# Side-chain substitutions in a minibinder against carbon monoxide dehydrogenase

Target, bacterial carbon monoxide dehydrogenase: MIFEGTIDVGASPLRVWDFLMDIEKFASCLPGLEQVTQVDERTFNGVISAAVGPISGKFTFRSTMVESAPPAEMVVQTEGTDSVTNSAVSVTMKVALTGKIASRTELGYHAEVGIRGRLAILGDMVLRATAVLVLEEFARRLRAQLEE

Starting minibinder: SLNDDDLLFEYEFYNPDDGRRTRVRVYPDPDDDDPNKLIVIHEFTNISRDEARRKLRLIRDALDESDDGYIMKFRIRDDGDGRYTVVIRYRTR

Backbone model:
């Protein structure tokens, strides 16, 4: 399943890049992210709250930046699991920052998402609609914070 | 008509700065034996009128792109002071 699009941000590519590389600031833009822990320079762990059935669940994940060309391009691979629901999610995210006139950046993203286990019952349409909402909120928070 | 004991999935986030809330809830379709047929409810609370229009457009566009479902019902409620609640219910194919 592929999700792709762009986010226009009123900041230079370097400012956007530095923001995305600051784990605490980046994490504050992710709705539902409860905690994040830096493992090393390229790897972090995190927990996202979601419920499957009547029991609240927590998805744990590990994200690794496997390619980096600062301040322009990165590739991040994410693996997440929840043993209660026996579900697994994998994401390969490609991000490209393109400078525009007046110190603006176009953040392009391309995500390849694989889902296995009980969470797969949601199907492509539900997951796509949910991802659009998450990405809209991420963009809103990203823009809001780059004006601190 | 939907039973919370049958809830398959729920995801929710809340912005404490302005009280905006987004919730997604997924249920089995009570009128269909196919386990892949789902009822999905998106609820957005404390959003502006322009945001309400955007939310509806985003969901409609996502459904049109996938061609996998249709909106059964939506409601936009004026809560006063320029704030709205939007509920969108749709069915998967």
């Amino acid at each position: 399943m592929i999700f792709e699009g762009t986010i226009d941000v009123g900041a230079s590519p370097l400012r956007v890049w530095d923001f995305l590389m600051d784990i605490e600031k980046f994490a504050s833009c992710l709705p539902g992210l409860e905690q994040v822990t830096q493992v090393d320079e390229r790897t972090f762990n995190g927990v996202i709250s979601a419920a499957v059935g009547p029991i609240s669940g927590k998805f744990t994940f590990r994200s690794t930046m496997v390619e980096s060309a600062p301040p322009a391009e990165m590739v991040v691979q994410t693996e997440g699991t929840d043993s209660v629901t026996n579900s697994a999610v994998s994401v390969t995210m490609k991000v490209a920052l393109t400078g525009k006139i007046a110190s603006r950046t176009e953040l392009g993203y391309h995500a390849e998402v694989g889902i296995r286990g009980r969470l797969a019952i949601l199907g492509d349409m539900v997951l796509r609609a949910t991802a659009v909402l998450v990405l809209e909120e991420f963009a809103r928070r990203l823009r809001a914070q780059l004006e601190e | 008509s939907l039973n919370d004991d049958d809830l398959l999935f729920e995801y929710e986030f809340y912005n404490p700065d302005d009280g905006r809330r987004t919730r997604v809830r997924v249920y089995p379709d009570p009128d269909d034996d196919d386990p892949n047929k789902l009822i999905v409810i998106h609820e957005f609370t404390n959003i502006s009128r322009d945001e309400a229009r955007r939310k509806l457009r985003l969901i409609r566009d996502a459904l049109d792109e996938s061609d996998d479902g249709y909106i059964m019902k939506f409601r936009i409620r004026d809560d006063g002071d320029g704030r709205y609640t939007v509920v969108i219910r749709y069915r998967t194919r």

All structures and binding outcomes described here were computed, not measured.

1. Changing binder glutamate 10 to serine, in the first strand, was computed to be favorable. Both residues made the same backbone hydrogen bond with target Ala51, so the contacts did not explain the gain. This variant became the parent sequence, the base for further substitutions.

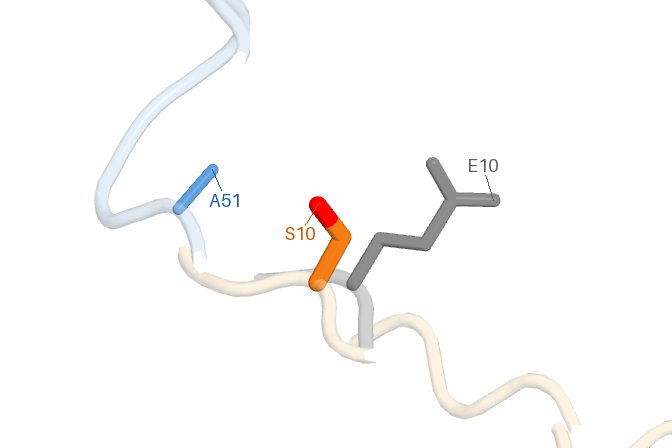
Glutamate 10 to serine beside target Ala51, with the old side chain gray, the new one orange and target residues blue. Throughout, dashed lines are the polar contacts of just the one model drawn; the text goes by what most predictions agree on, which may be fewer bonds.

2. A variant combining leucine 7 to histidine, in a loop, with serine 10 to methionine was predicted to bind more weakly than the parent sequence. His7 exchanged leucine's contact with target Pro54 for packing and hydrogen bonds at Gly53. Met10 added packing against target Ala51, while binder Tyr11 lost target Ala50. Neither substitution could be blamed alone, and both were dropped.

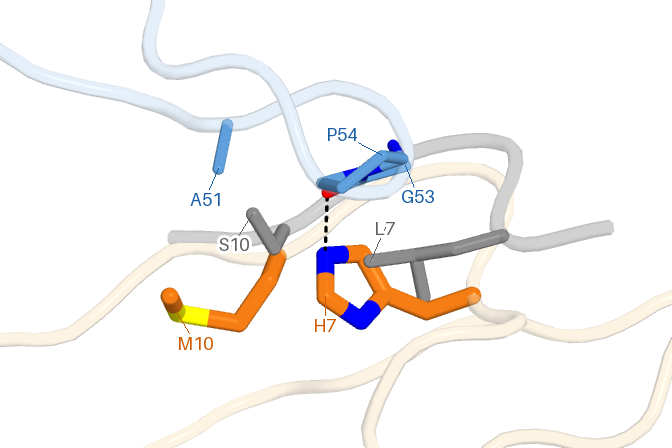
Leucine 7 to histidine and serine 10 to methionine, with target Ala51, Gly53 and Pro54.

3. With phenylalanine 13 to tryptophan, in the first strand, the design was expected to be a stronger binder. Trp13 retained target Pro31 and Glu137 and also reached Leu133 and Val134, suggesting that the larger ring covered more nonpolar surface. Nearby, binder Glu12 gained a backbone hydrogen bond to target Ser49. Trp13 was carried forward.

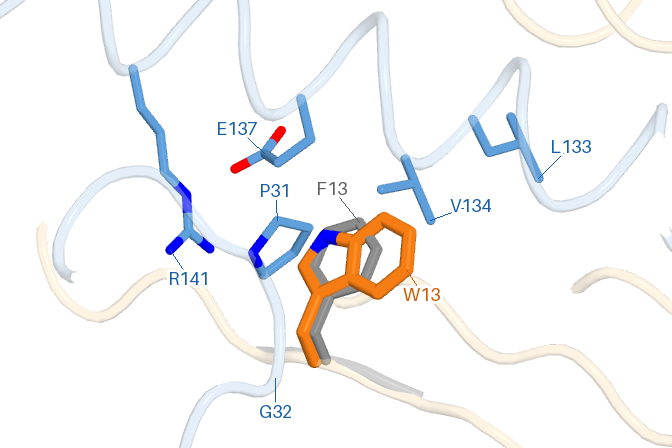
Phenylalanine 13 to tryptophan, with target Pro31, Leu133, Val134 and Glu137.

4. Substituting valine 40 to methionine, in the third strand, left predicted binding about the same. Valine touched target Val126, and methionine extended to Met125 and Ala129 as well. Losses elsewhere, including the salt bridge from binder Arg54 to target Glu136, may have offset the added packing. Val40 stayed.

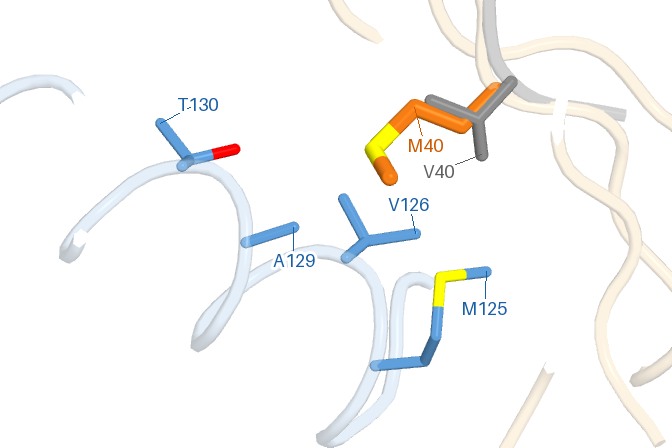
Valine 40 to methionine, with target Met125, Val126 and Ala129.

5. Tyrosine 11 to methionine, in the first strand, was computed to be unfavorable. Tyrosine had hydrogen-bonded to the backbone of target Pro31 and rested against Ser49, Ala50, Thr130 and Val134. Methionine held only Ala50, probably because it lacked both the broad ring and the hydroxyl. The parent sequence kept Tyr11.

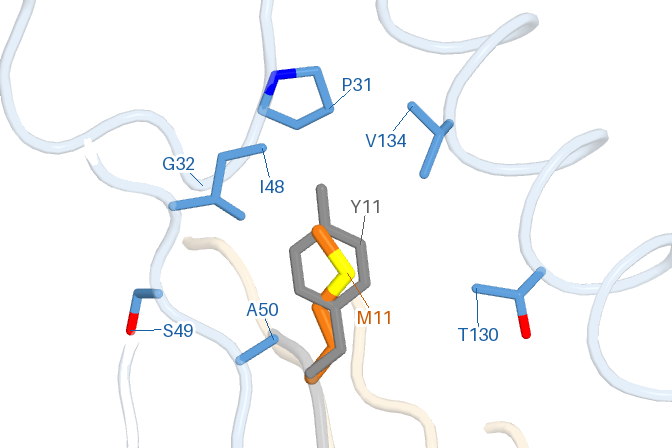
Tyrosine 11 to methionine, with target Pro31, Ser49, Ala50, Thr130 and Val134.

6. The variant carrying asparagine 15 to aspartate, also in the first strand, was predicted to bind about as tightly as the parent sequence. Asparagine only grazed the target. Aspartate formed a salt bridge with target Arg140 but sat near the negative Glu137, so attraction and repulsion may have canceled. It was not adopted.

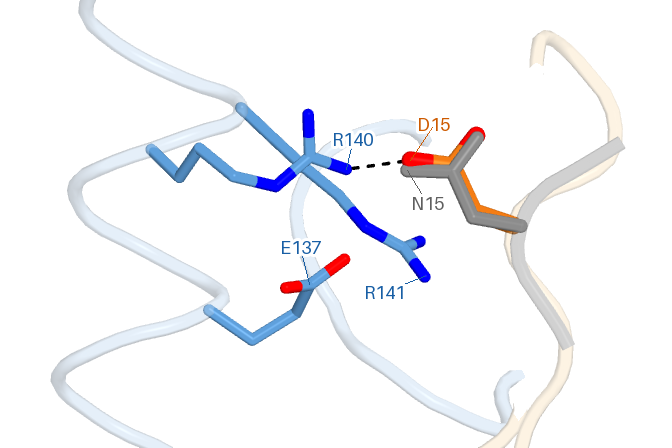
Asparagine 15 to aspartate, with target Glu137, Arg140 and Arg141.

7. Valine 24 to tryptophan, in the second strand, gave a variant expected to be a far weaker binder. Valine had lightly brushed target Thr130 and Leu133. Tryptophan pressed against Leu122 and Thr130, while binder Tyr11 lost target Ser49, Ala50 and Thr130. The bulky ring apparently crowded the tyrosine, and the substitution was discarded.

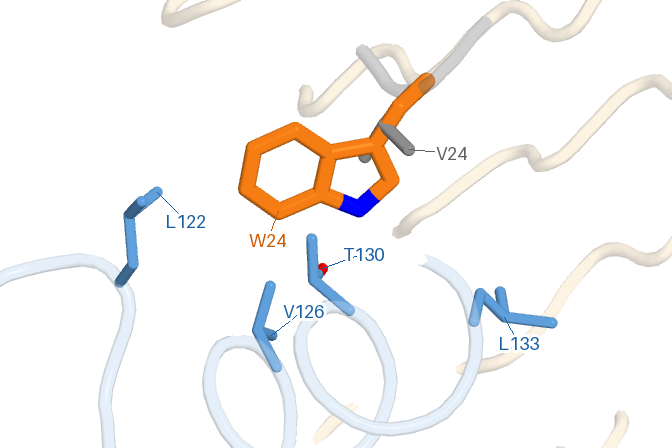
Valine 24 to tryptophan, with target Leu122, Val126, Thr130 and Leu133.

8. In a binder loop, serine 66 to asparagine was computed to be neutral. Serine lay against target Met125, whereas asparagine found no consistent partner, suggesting that this loop contact contributed little. The parent sequence was unchanged.

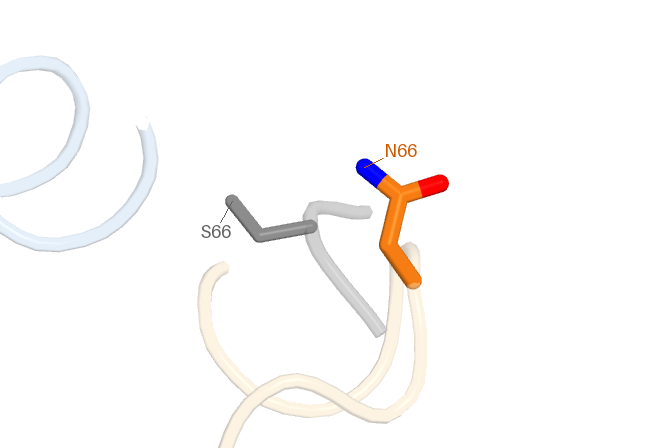
Serine 66 to asparagine, with the old binder overlaid on the new pose and no target residue near enough to draw.

9. After the substitution of isoleucine 59 to methionine, in the binder's helix, the design was predicted to bind more weakly. Methionine kept target Leu133 and added Ala129. However, binder Ala62 lost Ala129, binder Tyr11 lost target Ser49, and binder Asp18 lost its salt bridge to target Arg140. These shifts may have outweighed the local gain, and Ile59 remained.

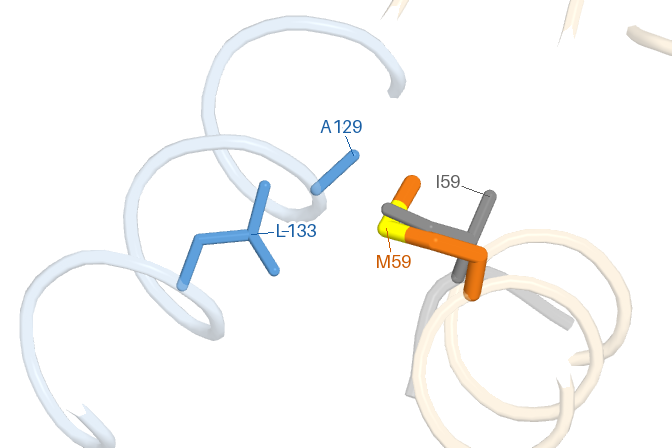
Isoleucine 59 to methionine, with target Ala129 and Leu133.

10. Valine 24 to isoleucine produced a variant predicted to bind more tightly. Glancing contacts with target Thr130 and Leu133 became firm packing, and binder Tyr11 kept its partners. One extra carbon seemed to fill a space too small for tryptophan. Ile24 joined the parent sequence.

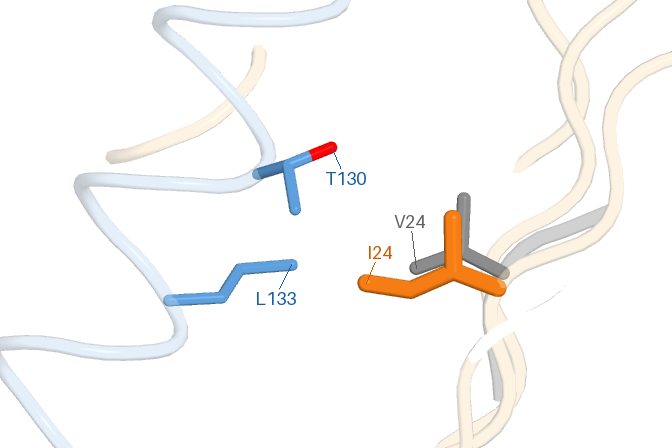
Valine 24 to isoleucine, with target Thr130 and Leu133.

11. Valine 40 to methionine, now alongside Ile24, was again computed to be neutral. Methionine once more added target Met125 and Ala129, but binder Tyr90 lost Met125 and binder Asp68 approached the like-charged target Asp124. Gains and losses plausibly balanced, and Val40 was retained.

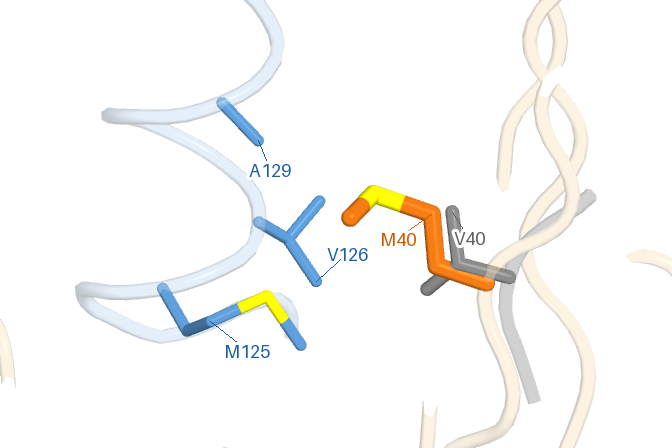
Valine 40 to methionine, beside target Met125, Val126 and Ala129.

12. Pairing leucine 58 to tyrosine with leucine 63 to valine, both in the helix, was expected to give a stronger binder. Tyr58 kept target Val132 and added Ala129, while Val63 preserved the contact with target Met125. Elsewhere, binder Glu51 gained a salt bridge to target Arg140, and binder Tyr11 reached target Ile48. The helix may have settled more snugly, although neither substitution could take sole credit. Both were carried forward.

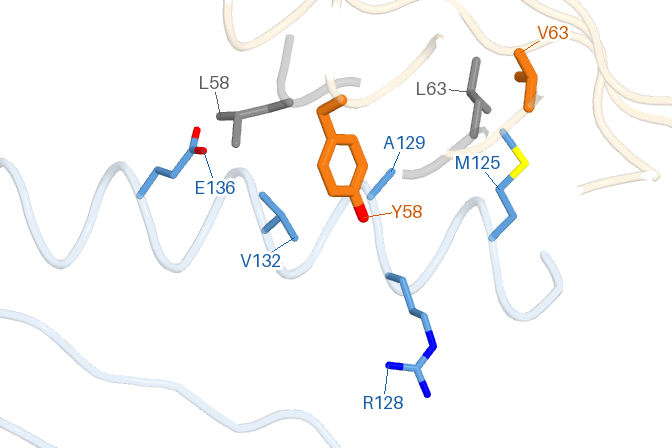
Leucine 58 to tyrosine and leucine 63 to valine, with target Met125, Ala129 and Val132.

13. Glutamate 51 to aspartate, in the helix, made little difference to predicted binding. The shorter acid came near target Glu136 but still paired with Arg140, so either length appeared able to support the salt bridge. Glu51 stayed.

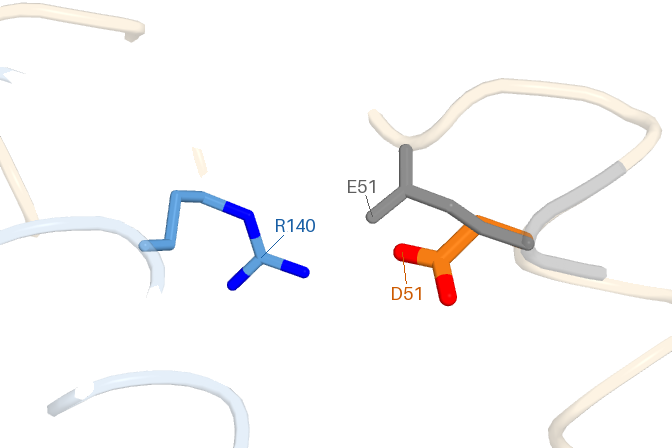
Glutamate 51 to aspartate, with target Arg140.

14. Changing tyrosine 58 to arginine was computed to be unfavorable. Arginine held target Val132 and formed a salt bridge with Glu136, but gave up Ala129. Binder Ala62 and Thr92 also lost target Met125 and Val126, respectively. The new charge pair probably could not repay the lost nonpolar packing, and Tyr58 was kept.

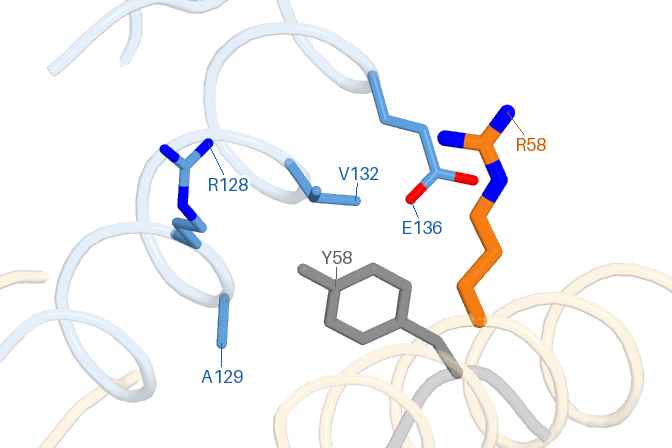
Tyrosine 58 to arginine, with target Ala129, Val132 and Glu136.

15. The variant with tyrosine 58 to leucine and isoleucine 59 to phenylalanine was predicted to bind more weakly. Neither new side chain engaged the target consistently, and binder Val40, His42 and Ala62 lost target Val126, Leu133 and Met125, respectively. This suggested a poorer fit along the target helix, without showing which substitution caused it. Both were rejected.

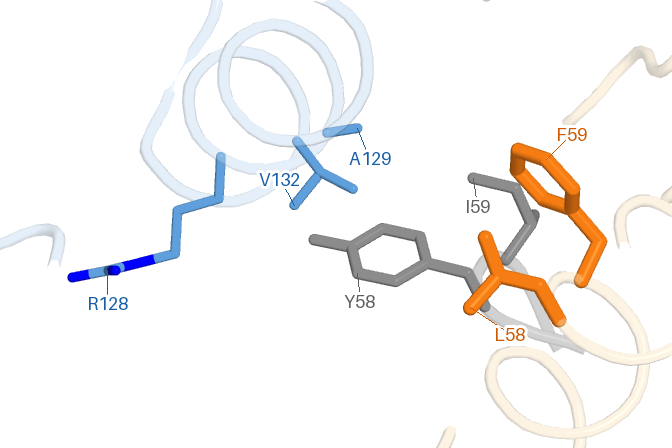
Tyrosine 58 to leucine and isoleucine 59 to phenylalanine, with target Arg128, Ala129 and Val132.

16. Leucine 7 to proline together with asparagine 15 to histidine was expected to make a much weaker binder. Proline only skimmed target Pro54, where leucine had packed. His15 touched target Arg140 as well as Arg141, while binder Glu51 lost its salt bridge to Arg140. Proline's rigid backbone or the rearrangement around that arginine could have been responsible. Neither substitution was kept.

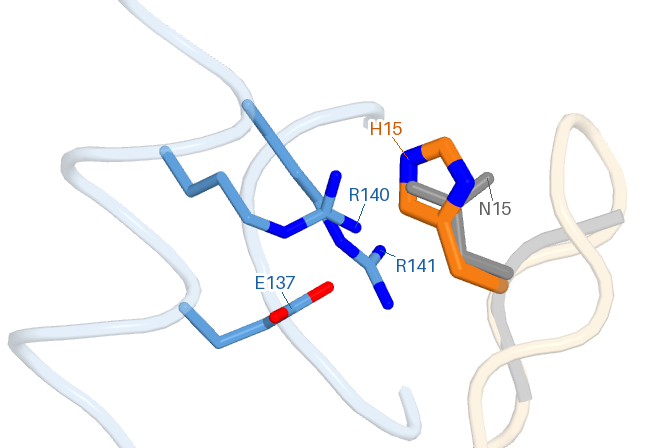
Asparagine 15 to histidine, with target Glu137, Arg140 and Arg141.

17. With valine 63 to methionine, computed binding was essentially unchanged. Both side chains met target Met125, while binder Tyr58 traded target Ala129 for packing and a hydrogen bond at Glu136. Position 63 seemed to tolerate nonpolar residues of different lengths, and Val63 remained.

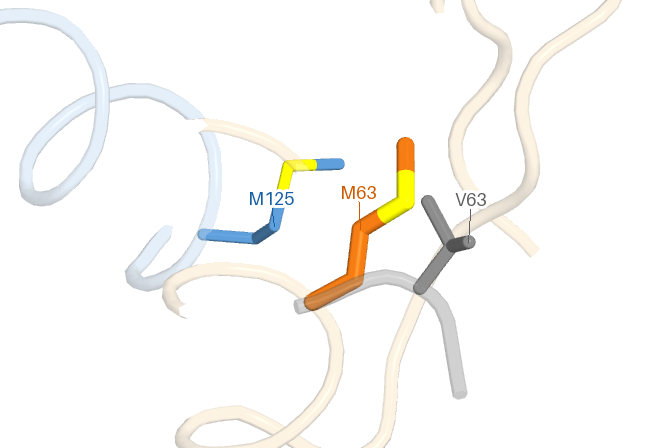
Valine 63 to methionine, with target Met125.

18. Aspartate 5 to tyrosine, in a loop, combined with lysine 55 to serine, in the helix, was computed to be unfavorable. Either residue at position 5 scarcely reached target Pro54, whereas Ser55 lost lysine's salt bridge to target Glu136. That loss was a plausible cause, though it was not tested alone and some packing elsewhere also disappeared. The parent sequence stood.

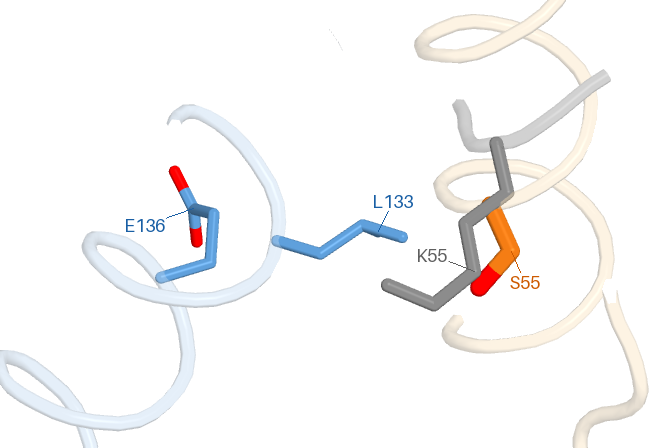
Lysine 55 to serine, with target Leu133 and Glu136.

The best design was variant 12, which was predicted to bind far more tightly than the starting minibinder, with a confidently modelled interface. It carried glutamate 10 to serine, phenylalanine 13 to tryptophan, valine 24 to isoleucine, leucine 58 to tyrosine and leucine 63 to valine.

Final minibinder: SLNDDDLLFSYEWYNPDDGRRTRIRVYPDPDDDDPNKLIVIHEFTNISRDEARRKLRYIRDAVDESDDGYIMKFRIRDDGDGRYTVVIRYRTR

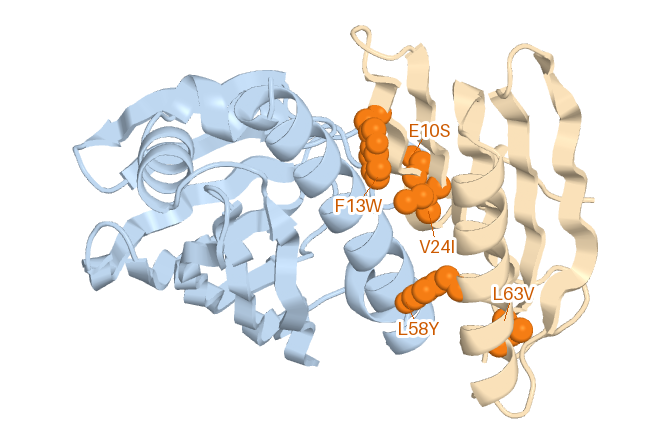
The final complex, with the target pale blue, the binder pale orange and side chains that differ from the start as orange spheres.

Against this target, the predictions favored a first strand that paired its backbone with target Ala51 and Gly53, with serine preferred over glutamate at binder position 10. Large aromatics anchored this strand: Tyr11 hydrogen-bonded to target Pro31 and covered Thr130 and Val134, and Trp13 stretched from target Pro31 to Leu133 and Glu137. Binder position 24 did best with a medium-sized, branched isoleucine.

Along the target's helical surface, the favored design offered nonpolar side chains, with Phe9, Val26 and Leu38 against target Leu122, Tyr58 against target Ala129 and Val132, and valine or methionine at position 63 against target Met125. It also matched charges, placing an acid at position 51 by target Arg140 and Lys55 by target Glu136.

The predictions argued against tryptophan at binder position 24, methionine at 11 or 59, and arginine at 58. Replacing Leu7 or Lys55 also looked risky, though each was changed only alongside another residue. Overall, they favored added packing that left the aromatic anchors in place, while a new salt bridge alone did not ensure a predicted gain.